# Antibody Fv mutants against Vibrio TusB/DsrH

Target, the Vibrio sulfur relay protein TusB/DsrH (residues written without a prefix): MLHIIKSVAALDDAMALYSEQDDVLLIEDAVYAANPQHKAFSKVKAPSVFALQSDIEARGMSNRISPSIEVIGYAGFVELTAKQAKSLTWD

Starting Fv (heavy chain H: and light chain L:, each numbered sequentially): VH: EVQLVQSGAEVKKPGESLKISCKGSGYSFASYRTGWVRQMPGKGLEWMGYINARYASIRYSEKFKVQVTISADKSISTAYLQWSSLKASDTAMYYCARLTRSSPTTRILDVWGQGTLVTVSS VL: DIVMTQTPLSLSVTPGQPASISCRSSQSLTFDDESIFLHWYLQKPGQSPQLLIYEASKRFSGVPDRFSGSGSGTDFTLKISRVEAEDVGVYYCMQSYGAPFTFGQGTKVEIK

The two are predicted to dock like this:
């Protein structure tokens, strides 16, 4: 399962359904949770968490993303959707 | 056997380009990040950045972001470090290393290449 | 960038005697009780670096039990209970909490 999370507020619901075979992609305002200084970072401590590079750059966060998070562009997003047969979007 | 094998030593002049390689074997190359570490003569280790070839995910140390290009070809399990115009100050030993997850939030450099010595002199 | 400061920078040890290396970080390397982002590497003369200790205190595969690590927060220590000739080289601490990763300056250990 690919969980596409668009907001920090949606993290609790998405992570409640997370399993070890799933991937998590943070987009839009959810990318704030990829900063280890953000209070929501504790909610994305999982093995397979990604964040969209364009949303990070748009928010001036390029130097604030935890090394635990995989920062991907469009090519990486295509790879995630090829890897995971189903996706859910959380807002 | 998990190995990283780097390309051979290079002697270059200032202004020349260079691309050095790091080939991984004995593991799924695309499932791990490959990092680059510089060691200037008589100096310590400096982190340069890494690539995850599966997701085309690249992150640089800010110091090196405009000085080098990190790339990979996952079809041949090879990471690359490249300069468009070498300087004498690029003279150093360059190591590649595999980043392996030791916890959900941290990775360690568990396998290192043998190093590639780059000498840039007039 | 997170600054990693090692002391001493050089250590000359009589064979069979203990050695201790300190590493101090400019920021805490612990995030909650269970995540420790401090690791130790050894570079023997003419060789690539090798992992010794990860997550402050965990011995990497094949590392002799005379090597031990401890510490939390900003203060970490590597100890060698009995230094042997094969232990000569430069020891580096490294943090993996922030981007970029950063190393200490290195501690050169020699046999006296």
């Amino acid at each position: 399962m690919l969980h596409i999370i668009k907001s920090v507020a949606a993290l609790d619901d998405a992570m409640a359904l997370y399993s070890e075979q799933d991937d998590v992609l943070l987009i839009e305002d959810a990318v704030y949770a990829a900063n280890p200084q953000h209070k929501a970072f504790s909610k994305v401590k999982a093995p397979s968490v990604f964040a969209l590079q364009s949303d990070i750059e748009a928010r001036g966060m390029s130097n604030r993303i935890s090394p635990s998070i995989e920062v991907i562009g469009y090519a990486g997003f295509v790879e995630l959707t090829a890897k995971q047969a189903k996706s859910l979007t959380w807002d | 056997e998990v190995q990283l094998v780097q390309s051979g030593a290079e002697v270059k002049k200032p202004g020349e380009s260079l691309k050095i390689s790091c080939k991984g074997s004995g593991y799924s190359f695309a499932s791990y990040r490959t990092g680059w570490v510089r060691q200037m003569p008589g100096k310590g280790l400096e982190w340069m950045g890494y690539i995850n070839a599966r997701y085309a995910s690249i992150r640089y140390s800010e110091k090196f972001k405009v000085q080098v290009t990190i790339s990979a070809d996952k079809s041949i399990s090879t990471a690359y470090l490249q300069w468009s115009s070498l300087k004498a100050s690029d003279t150093a030993m360059y190591y590649c290393a595999r980043l392996t997850r030791s916890s959900p939030t941290t990775r360690i450099l568990d396998v290192w290449g043998q190093g590639t010595l780059v000498t840039v002199s007039s | 960038d997170i600054v990693m400061t090692q002391t001493p920078l050089s250590l000359s040890v009589t064979p069979g005697q203990p050695a201790s290396i300190s590493c101090r970080s400019s920021q805490s390397l612990t995030f909650d009780d269970e995540s420790i982002f401090l690791h130790w590497y050894l570079q023997k003369p003419g060789q690539s670096p090798q992992l010794l200790i990860y997550e402050a205190s965990k011995r990497f595969s094949g590392v002799p039990d005379r090597f031990s690590g401890s510490g939390s927060g900003t203060d970490f220590t590597l100890k060698i209970s009995r230094v042997e000739a094969e232990d000569v080289g430069v020891y580096y601490c490294m943090q993996s909490y922030g981007a970029p990763f950063t190393f200490g300056q290195g501690t050169k250990v020699e046999i006296k």

Every structure and binding outcome described here came from computational prediction, and none was measured.

## 1. H:R101K and L:A99L

The sequence containing H:R101K and L:A99L was predicted to bind more tightly than the starting Fv. In CDR-H3, H:Lys101 kept the arginine's hydrogen bond to the Pro47 backbone but no longer lay against that residue. In CDR-L3, L:Ala99 had only grazed Ile65 and Pro67, whereas leucine rested against Pro67. Better coverage of this nonpolar ring may explain the gain, although neither replacement was tested alone. This mutant became the template, the best design so far and the base for further replacements.

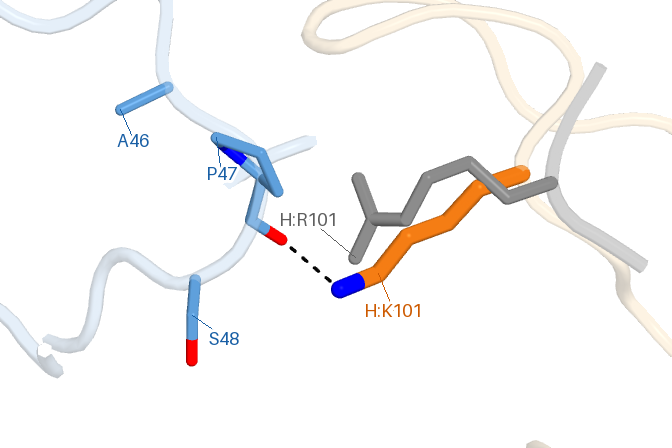
H:R101K beside target Ala46, Pro47 and Ser48, with the old side chain gray, the new one orange and target residues blue. Throughout, dashed lines are the polar contacts of just the one model drawn; the discussion ignores those that don't recur across predictions.

## 2. H:A56I

Incorporating H:A56I did not appreciably alter predicted affinity. Alanine and isoleucine at this CDR-H2 position both made only glancing contact with Ala75, so the added hydrocarbon apparently found little to bury. The template was kept.

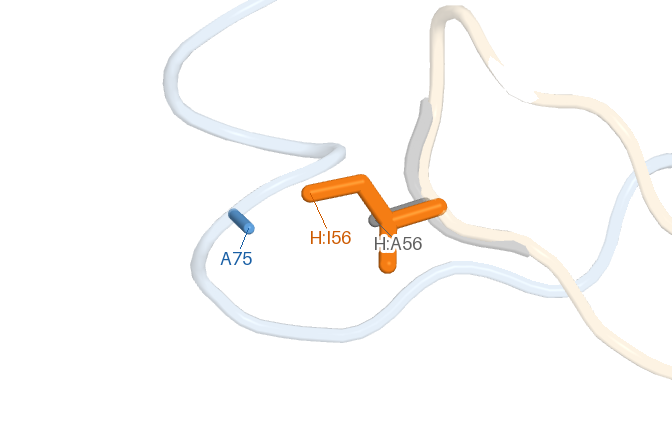
H:A56I beside target Ala75.

## 3. H:Y55V and L:G98R

Carrying H:Y55V and L:G98R, the binder was predicted to bind far worse than the template, and neither was kept. H:Tyr55 in CDR-H2 had spanned strand residues Phe50 and Ile72 and helix residues Gly76, Glu79 and Leu80. Valine reached Phe50, Glu70 and Ile72 but not the helix, and neighboring H:Arg54 lost its salt bridge to Glu79. L:Arg98 merely brushed Pro67, as glycine had, along with Gln37, Asn63 and Arg64. Removal of the broad aromatic ring was the likelier cause, though it was not isolated.

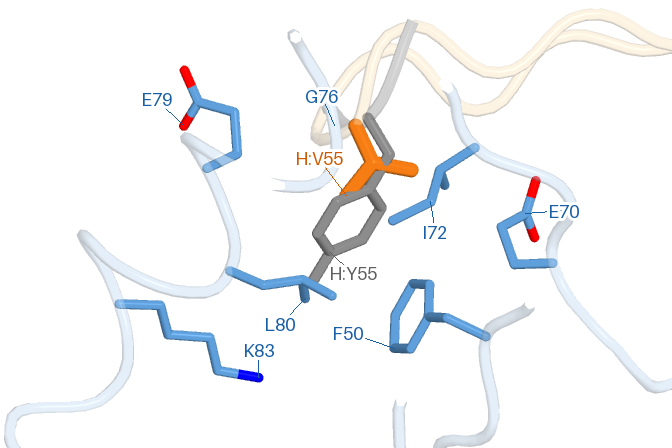
H:Y55V with target Phe50, Glu70, Ile72, Gly76, Glu79 and Leu80.

## 4. H:S57F and L:S35G

Under H:S57F and L:S35G, modelled binding was far worse, and the template stood. H:Ser57 had hydrogen-bonded to Glu70 and the Val71 backbone. Phenylalanine, lacking a hydroxyl, lay against Gln53 and Val71 instead, while H:Arg54 lost its hold on Glu79. The light-chain replacement removed a faint contact with Lys45. Plausibly, a bulky ring in place of a small polar group unsettled CDR-H2 along the target strand, although glycine could also have loosened CDR-L1.

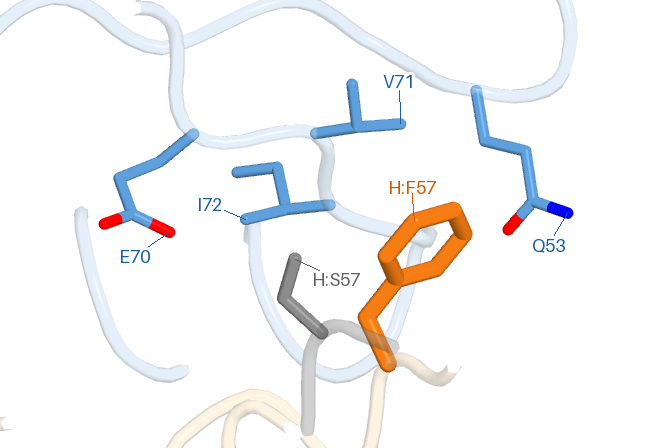
H:S57F with target Gln53, Glu70, Val71 and Ile72.

## 5. H:K101Y and L:G98M

Upon H:K101Y and L:G98M, the complex was predicted to form about as readily as the template's. H:Tyr101 gave up the lysine's hydrogen bond to Pro47 and found no lasting partner. L:Met98 skimmed more of the target than glycine had, and neighboring L:Tyr97 gained a hydrogen bond to the Pro36 backbone. Either the loss and gain offset each other or neither mattered much. The replacements were not carried forward.

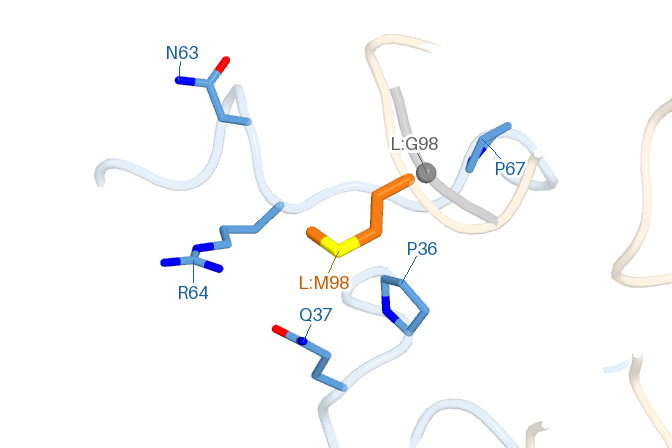
L:G98M with target Pro36, Gln37, Asn63, Arg64 and Pro67.

## 6. L:S35W and L:S96Y

The sequence containing L:S35W and L:S96Y was computed to bind far more loosely than the template and was set aside. Where the serines had made marginal contact, L:Trp35 pressed against Lys45 and L:Tyr96 against Pro67. However, H:Pro104 came away from Ala46, and H:Thr105 from Phe41 and Lys45. One or both large rings may have crowded CDR-H3, costing more than their own contacts supplied.

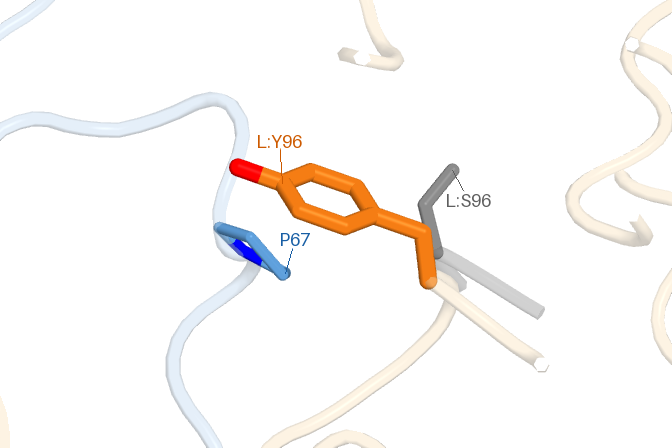
L:S96Y beside target Pro67.

## 7. L:F31M and L:S96R

Incorporating L:F31M and L:S96R reduced predicted affinity, so the template was retained. L:Phe31 in CDR-L1 had covered Phe41, Ser42 and Lys45; methionine kept only Phe41, and L:Asp33 formed a salt bridge with Lys45. L:Arg96 stayed at the fringe of Pro67 and Ser68, while CDR-H3 lost packing against Phe41, Ala46 and Ser68. As in mutant 6, a large residue at L:96 accompanied lost CDR-H3 contacts, suggesting that this position had little spare room.

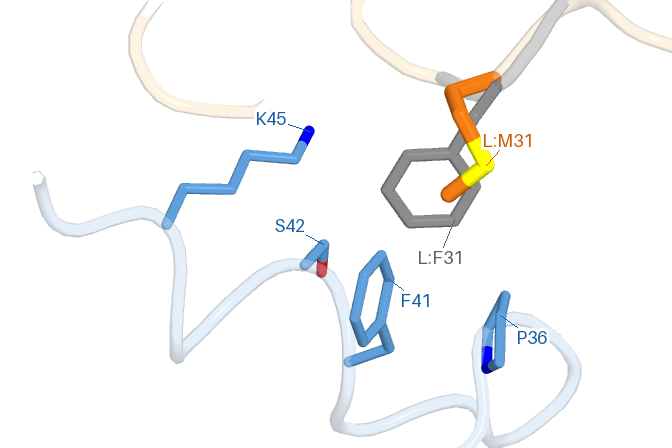
L:F31M with target Pro36, Phe41, Ser42 and Lys45.

## 8. H:N52L

Carrying H:N52L, the binder was expected to bind worse than the template. H:Asn52 in CDR-H2 had both rested against Glu70 and hydrogen-bonded to it. Leucine, similar in size, preserved the packing but could not donate a hydrogen bond. With no other contact changed, the likely cost was placing hydrocarbon against a carboxylate that had had a polar partner. Asparagine was kept.

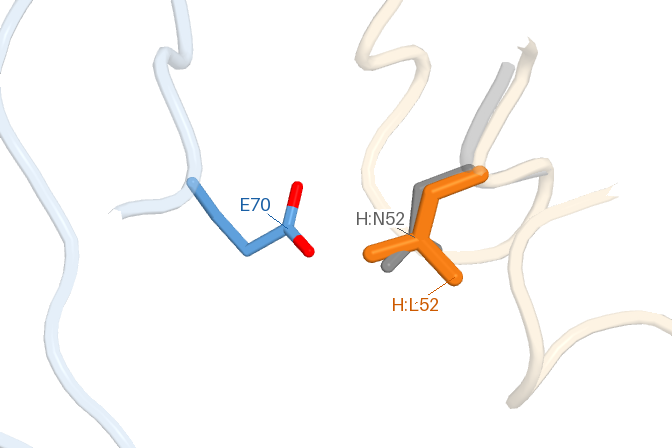
H:N52L beside target Glu70.

## 9. H:R107P

Under H:R107P, predicted binding was essentially unaffected. H:Arg107 in CDR-H3 had lain against Ser68 and hydrogen-bonded to its backbone, whereas proline sat against Pro67. H:Lys101 took over the Ser68 contacts, which may explain why arginine was dispensable. Elsewhere, H:Arg33 lost a hydrogen bond to the Ile69 backbone, and H:Thr105 replaced H:Pro104 against Ala46. The template did not change.

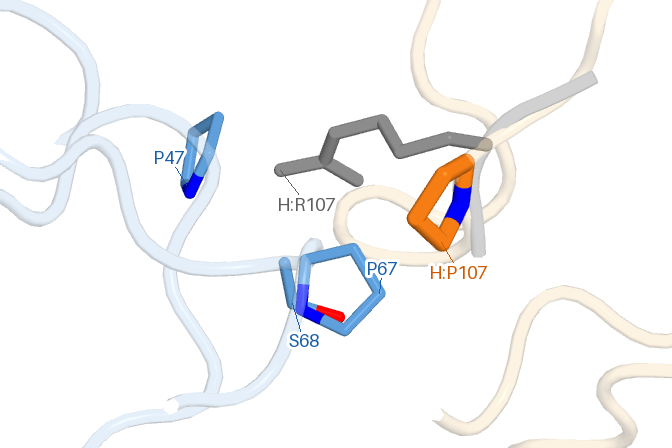
H:R107P with target Pro47, Pro67 and Ser68.

## 10. H:T106I and L:F31L

Upon H:T106I and L:F31L, the complex was predicted to form more readily, and this mutant became the template. Neither threonine nor isoleucine at H:106 engaged the target consistently. L:Leu31 held Phe41 but released Ser42 and Lys45, while L:Asp33 paired with Lys45 and H:Arg107 gained contact with Pro67. A smaller side chain at L:31 may have let the opposite charges meet. The same salt bridge had appeared in mutant 7, however, so it did not guarantee a gain, and an indirect effect of H:Ile106 remained possible.

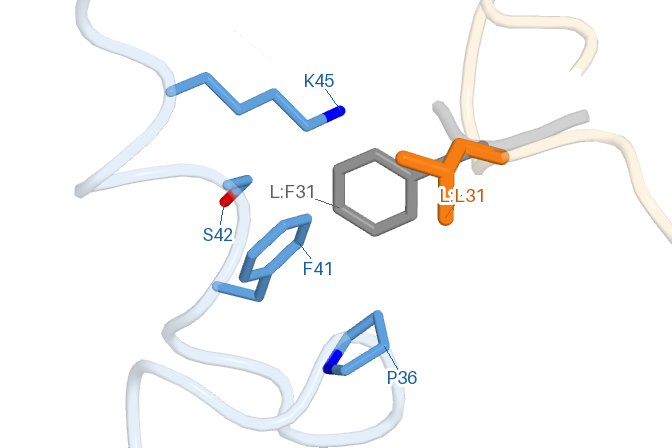
L:F31L with target Pro36, Phe41, Ser42 and Lys45.

## 11. H:R33V and H:R59L

The sequence containing H:R33V and H:R59L was predicted to bind far more loosely than the new template and was dropped. H:Arg33 in CDR-H1 had formed a salt bridge with Glu70 and a hydrogen bond to the Pro67 backbone; valine scarcely reached Glu70. In CDR-H2, H:Leu59 retained the arginine's contact with Val71 but lost its hydrogen bond to the Ser62 backbone. Both replacements removed polar links, so either or both could have been responsible.

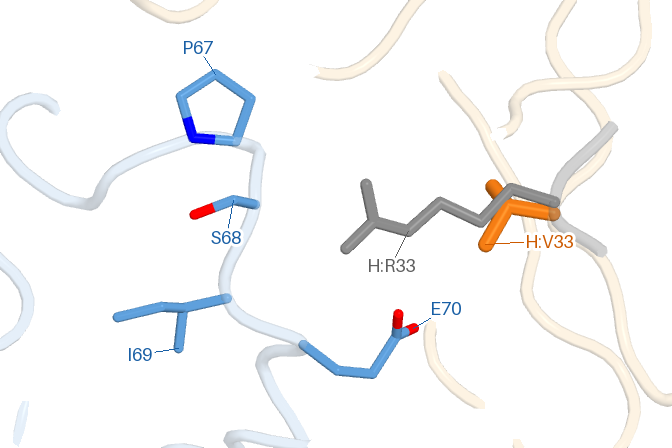
H:R33V with target Pro67, Ser68, Ile69 and Glu70.

## 12. H:R33N

Incorporating H:R33N left computed affinity about level with the template's. Asparagine replaced the Glu70 salt bridge with a hydrogen bond, and H:Tyr50 took over the bond to the Pro67 backbone. H:Lys101 likewise relieved H:Arg107 at the Ser68 backbone, although H:Asn52 lost its hydrogen bond to Glu70. A positive charge at H:33 therefore seemed unnecessary as long as a polar group still met Glu70. The template kept arginine.

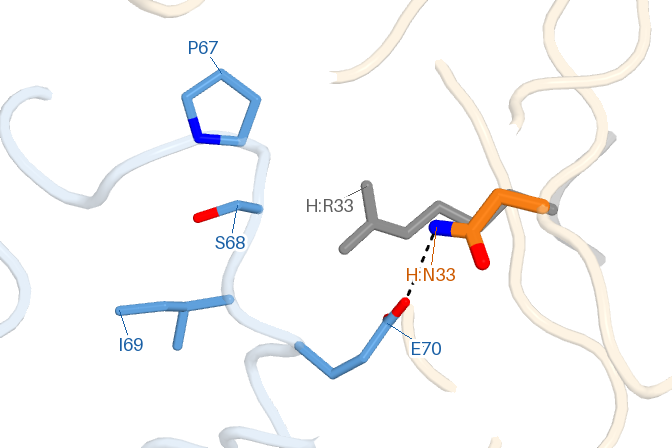
H:R33N with target Pro67, Ser68, Ile69 and Glu70.

## 13. H:R33I and H:N52Y

Carrying H:R33I and H:N52Y, the modelled binder bound worse than the template and was not pursued. H:Ile33 only grazed Glu70, without the arginine's salt bridge or its bond to Pro67. H:Tyr52 leaned on Glu70 but lacked the asparagine's hydrogen bond. The effects could not be separated, but the result agreed with mutants 8 and 11 in suggesting that packing around this carboxylate was a poor substitute for polar contact.

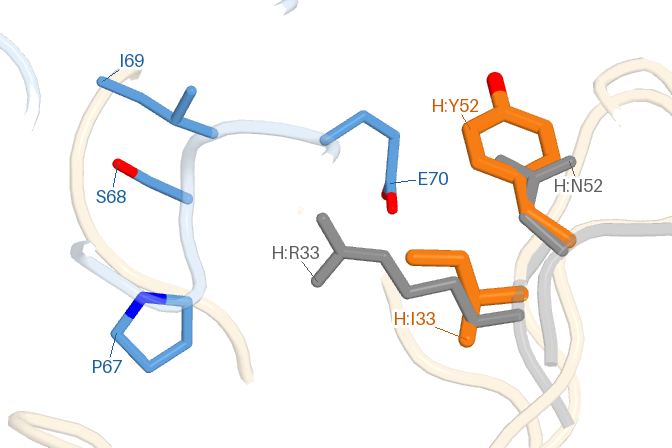
H:R33I and H:N52Y with target Pro67, Ser68, Ile69 and Glu70.

## 14. H:L109Y

Under H:L109Y, binding was predicted to remain about the same. Neither leucine nor tyrosine at this CDR-H3 position made persistent contact with the target. H:Arg107 slipped off Pro67 at no evident cost. The replacement was not adopted.

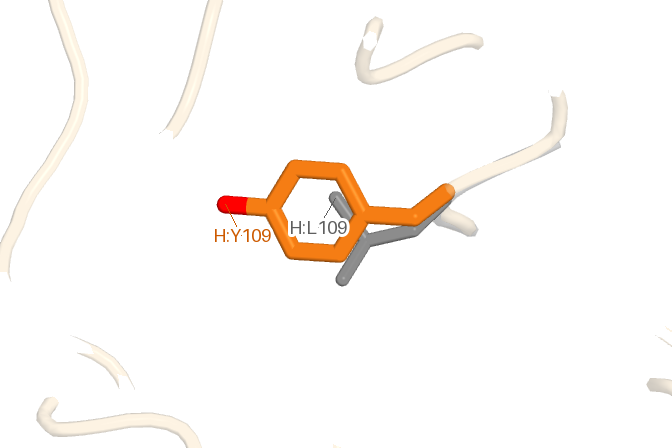
H:L109Y, with no target residue near enough to be drawn.

## 15. H:R107V

Upon H:R107V, the complex was expected to form more readily, and the mutant became the template. Valine kept the arginine's packing against Pro67 and Ser68, and the hydrogen bond to the Ser68 backbone passed to H:Lys101. H:Pro104 gained contact with Lys45, although H:Ser57 lost its packing against Glu70 and its bond to Val71. A compact, branched side chain probably fitted this target loop while leaving room for the lysine. Proline, on an earlier template, had allowed the same handover but covered only Pro67, which may be why it brought no gain.

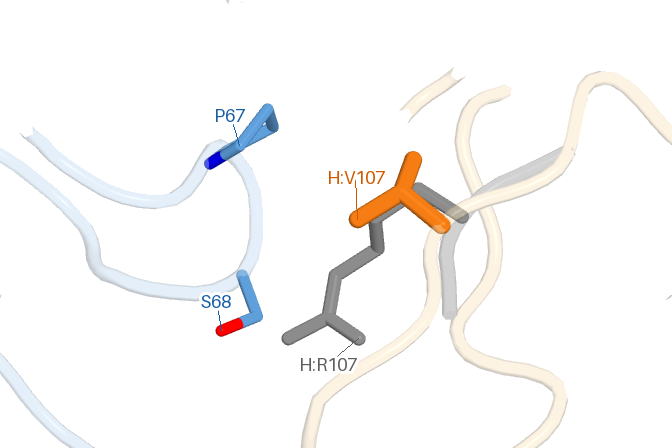
H:R107V beside target Pro67 and Ser68.

## 16. H:R33L and H:K101N

The sequence containing H:R33L and H:K101N was computed to bind far more loosely than the template, and neither was kept. H:Leu33 lost the Glu70 salt bridge and the Pro67 hydrogen bond. H:Asn101, shorter than lysine, made no bond to the Pro47 or Ser68 backbone and only brushed Ser68. H:Arg54 also parted from Glu79. Polar anchors thus disappeared across the target's loops, strand and helix together, which probably accounted for the size of the drop.

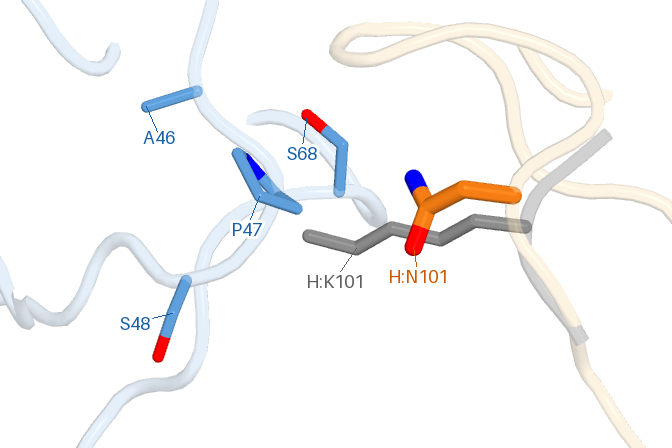
H:K101N with target Ala46, Pro47, Ser48 and Ser68.

## 17. H:R54K and H:Y55N

Incorporating H:R54K and H:Y55N lowered predicted affinity, leaving the template in place. H:Lys54 lost the arginine's salt bridge with Glu79 yet remained near the like charge of Lys83. H:Asn55 made only light contacts where tyrosine had covered the patch around Phe50, Ile72 and Leu80 and hydrogen-bonded to Lys83. H:Ser57 exchanged its hydrogen bond to Glu70 for one to the Val71 backbone. As in mutant 3, losing contact with the helix was a plausible cause.

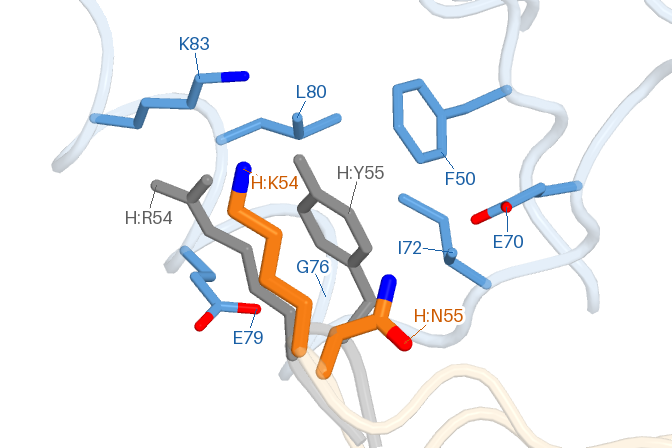
H:Y55N and H:R54K with target Phe50, Ile72, Gly76, Glu79, Leu80 and Lys83.

## The final design

Mutant 15 was the best overall and was predicted to bind far better than the starting Fv, with a confidently modelled interface. It carried H:R101K, H:T106I, H:R107V, L:F31L and L:A99L.

Final sequence: VH: EVQLVQSGAEVKKPGESLKISCKGSGYSFASYRTGWVRQMPGKGLEWMGYINARYASIRYSEKFKVQVTISADKSISTAYLQWSSLKASDTAMYYCARLTKSSPTIVILDVWGQGTLVTVSS VL: DIVMTQTPLSLSVTPGQPASISCRSSQSLTLDDESIFLHWYLQKPGQSPQLLIYEASKRFSGVPDRFSGSGSGTDFTLKISRVEAEDVGVYYCMQSYGLPFTFGQGTKVEIK

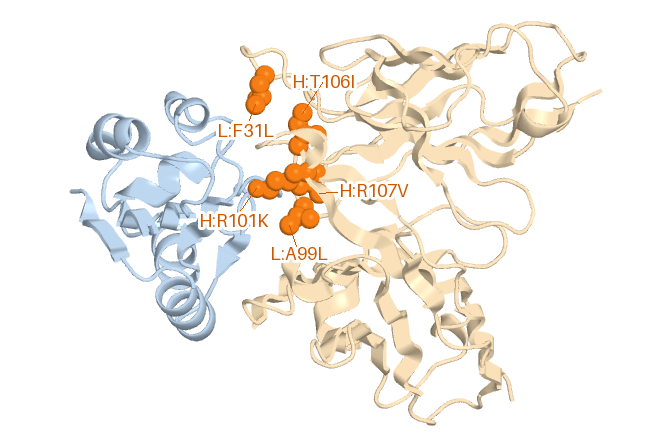
The final complex, with the target pale blue, the binder pale orange and side chains that differ from the start as orange spheres.

## What the target wanted from a binder

The predictions favored hydrogen-bond donors around Glu70: arginine or asparagine at H:33, asparagine at H:52 and serine at H:57. Nearby, they favored the broad ring of H:Tyr55 over Phe50, Ile72 and Leu80, with H:Arg54 reaching Glu79 and H:Arg59 linking Ser62 and Val71.

Around Pro67 and Phe41, they favored moderately sized aliphatic side chains: H:Val107, L:Leu99 and L:Leu31, of which only the valine was tested alone. H:Lys101 supplied backbone hydrogen bonds to Pro47 and Ser68, while H:Pro104, H:Thr105 and L:Asp33 surrounded Lys45. The rings of L:Tyr97 and L:Phe101 covered Pro36 and Pro67, respectively.

The predictions argued against nonpolar residues at H:33 or H:52, a smaller residue at H:55, and bulk at H:57, L:35 or L:96, although only H:N52L was isolated from a second replacement. Enlarging H:56 or H:109, which had little or no contact with the target, brought no predicted benefit.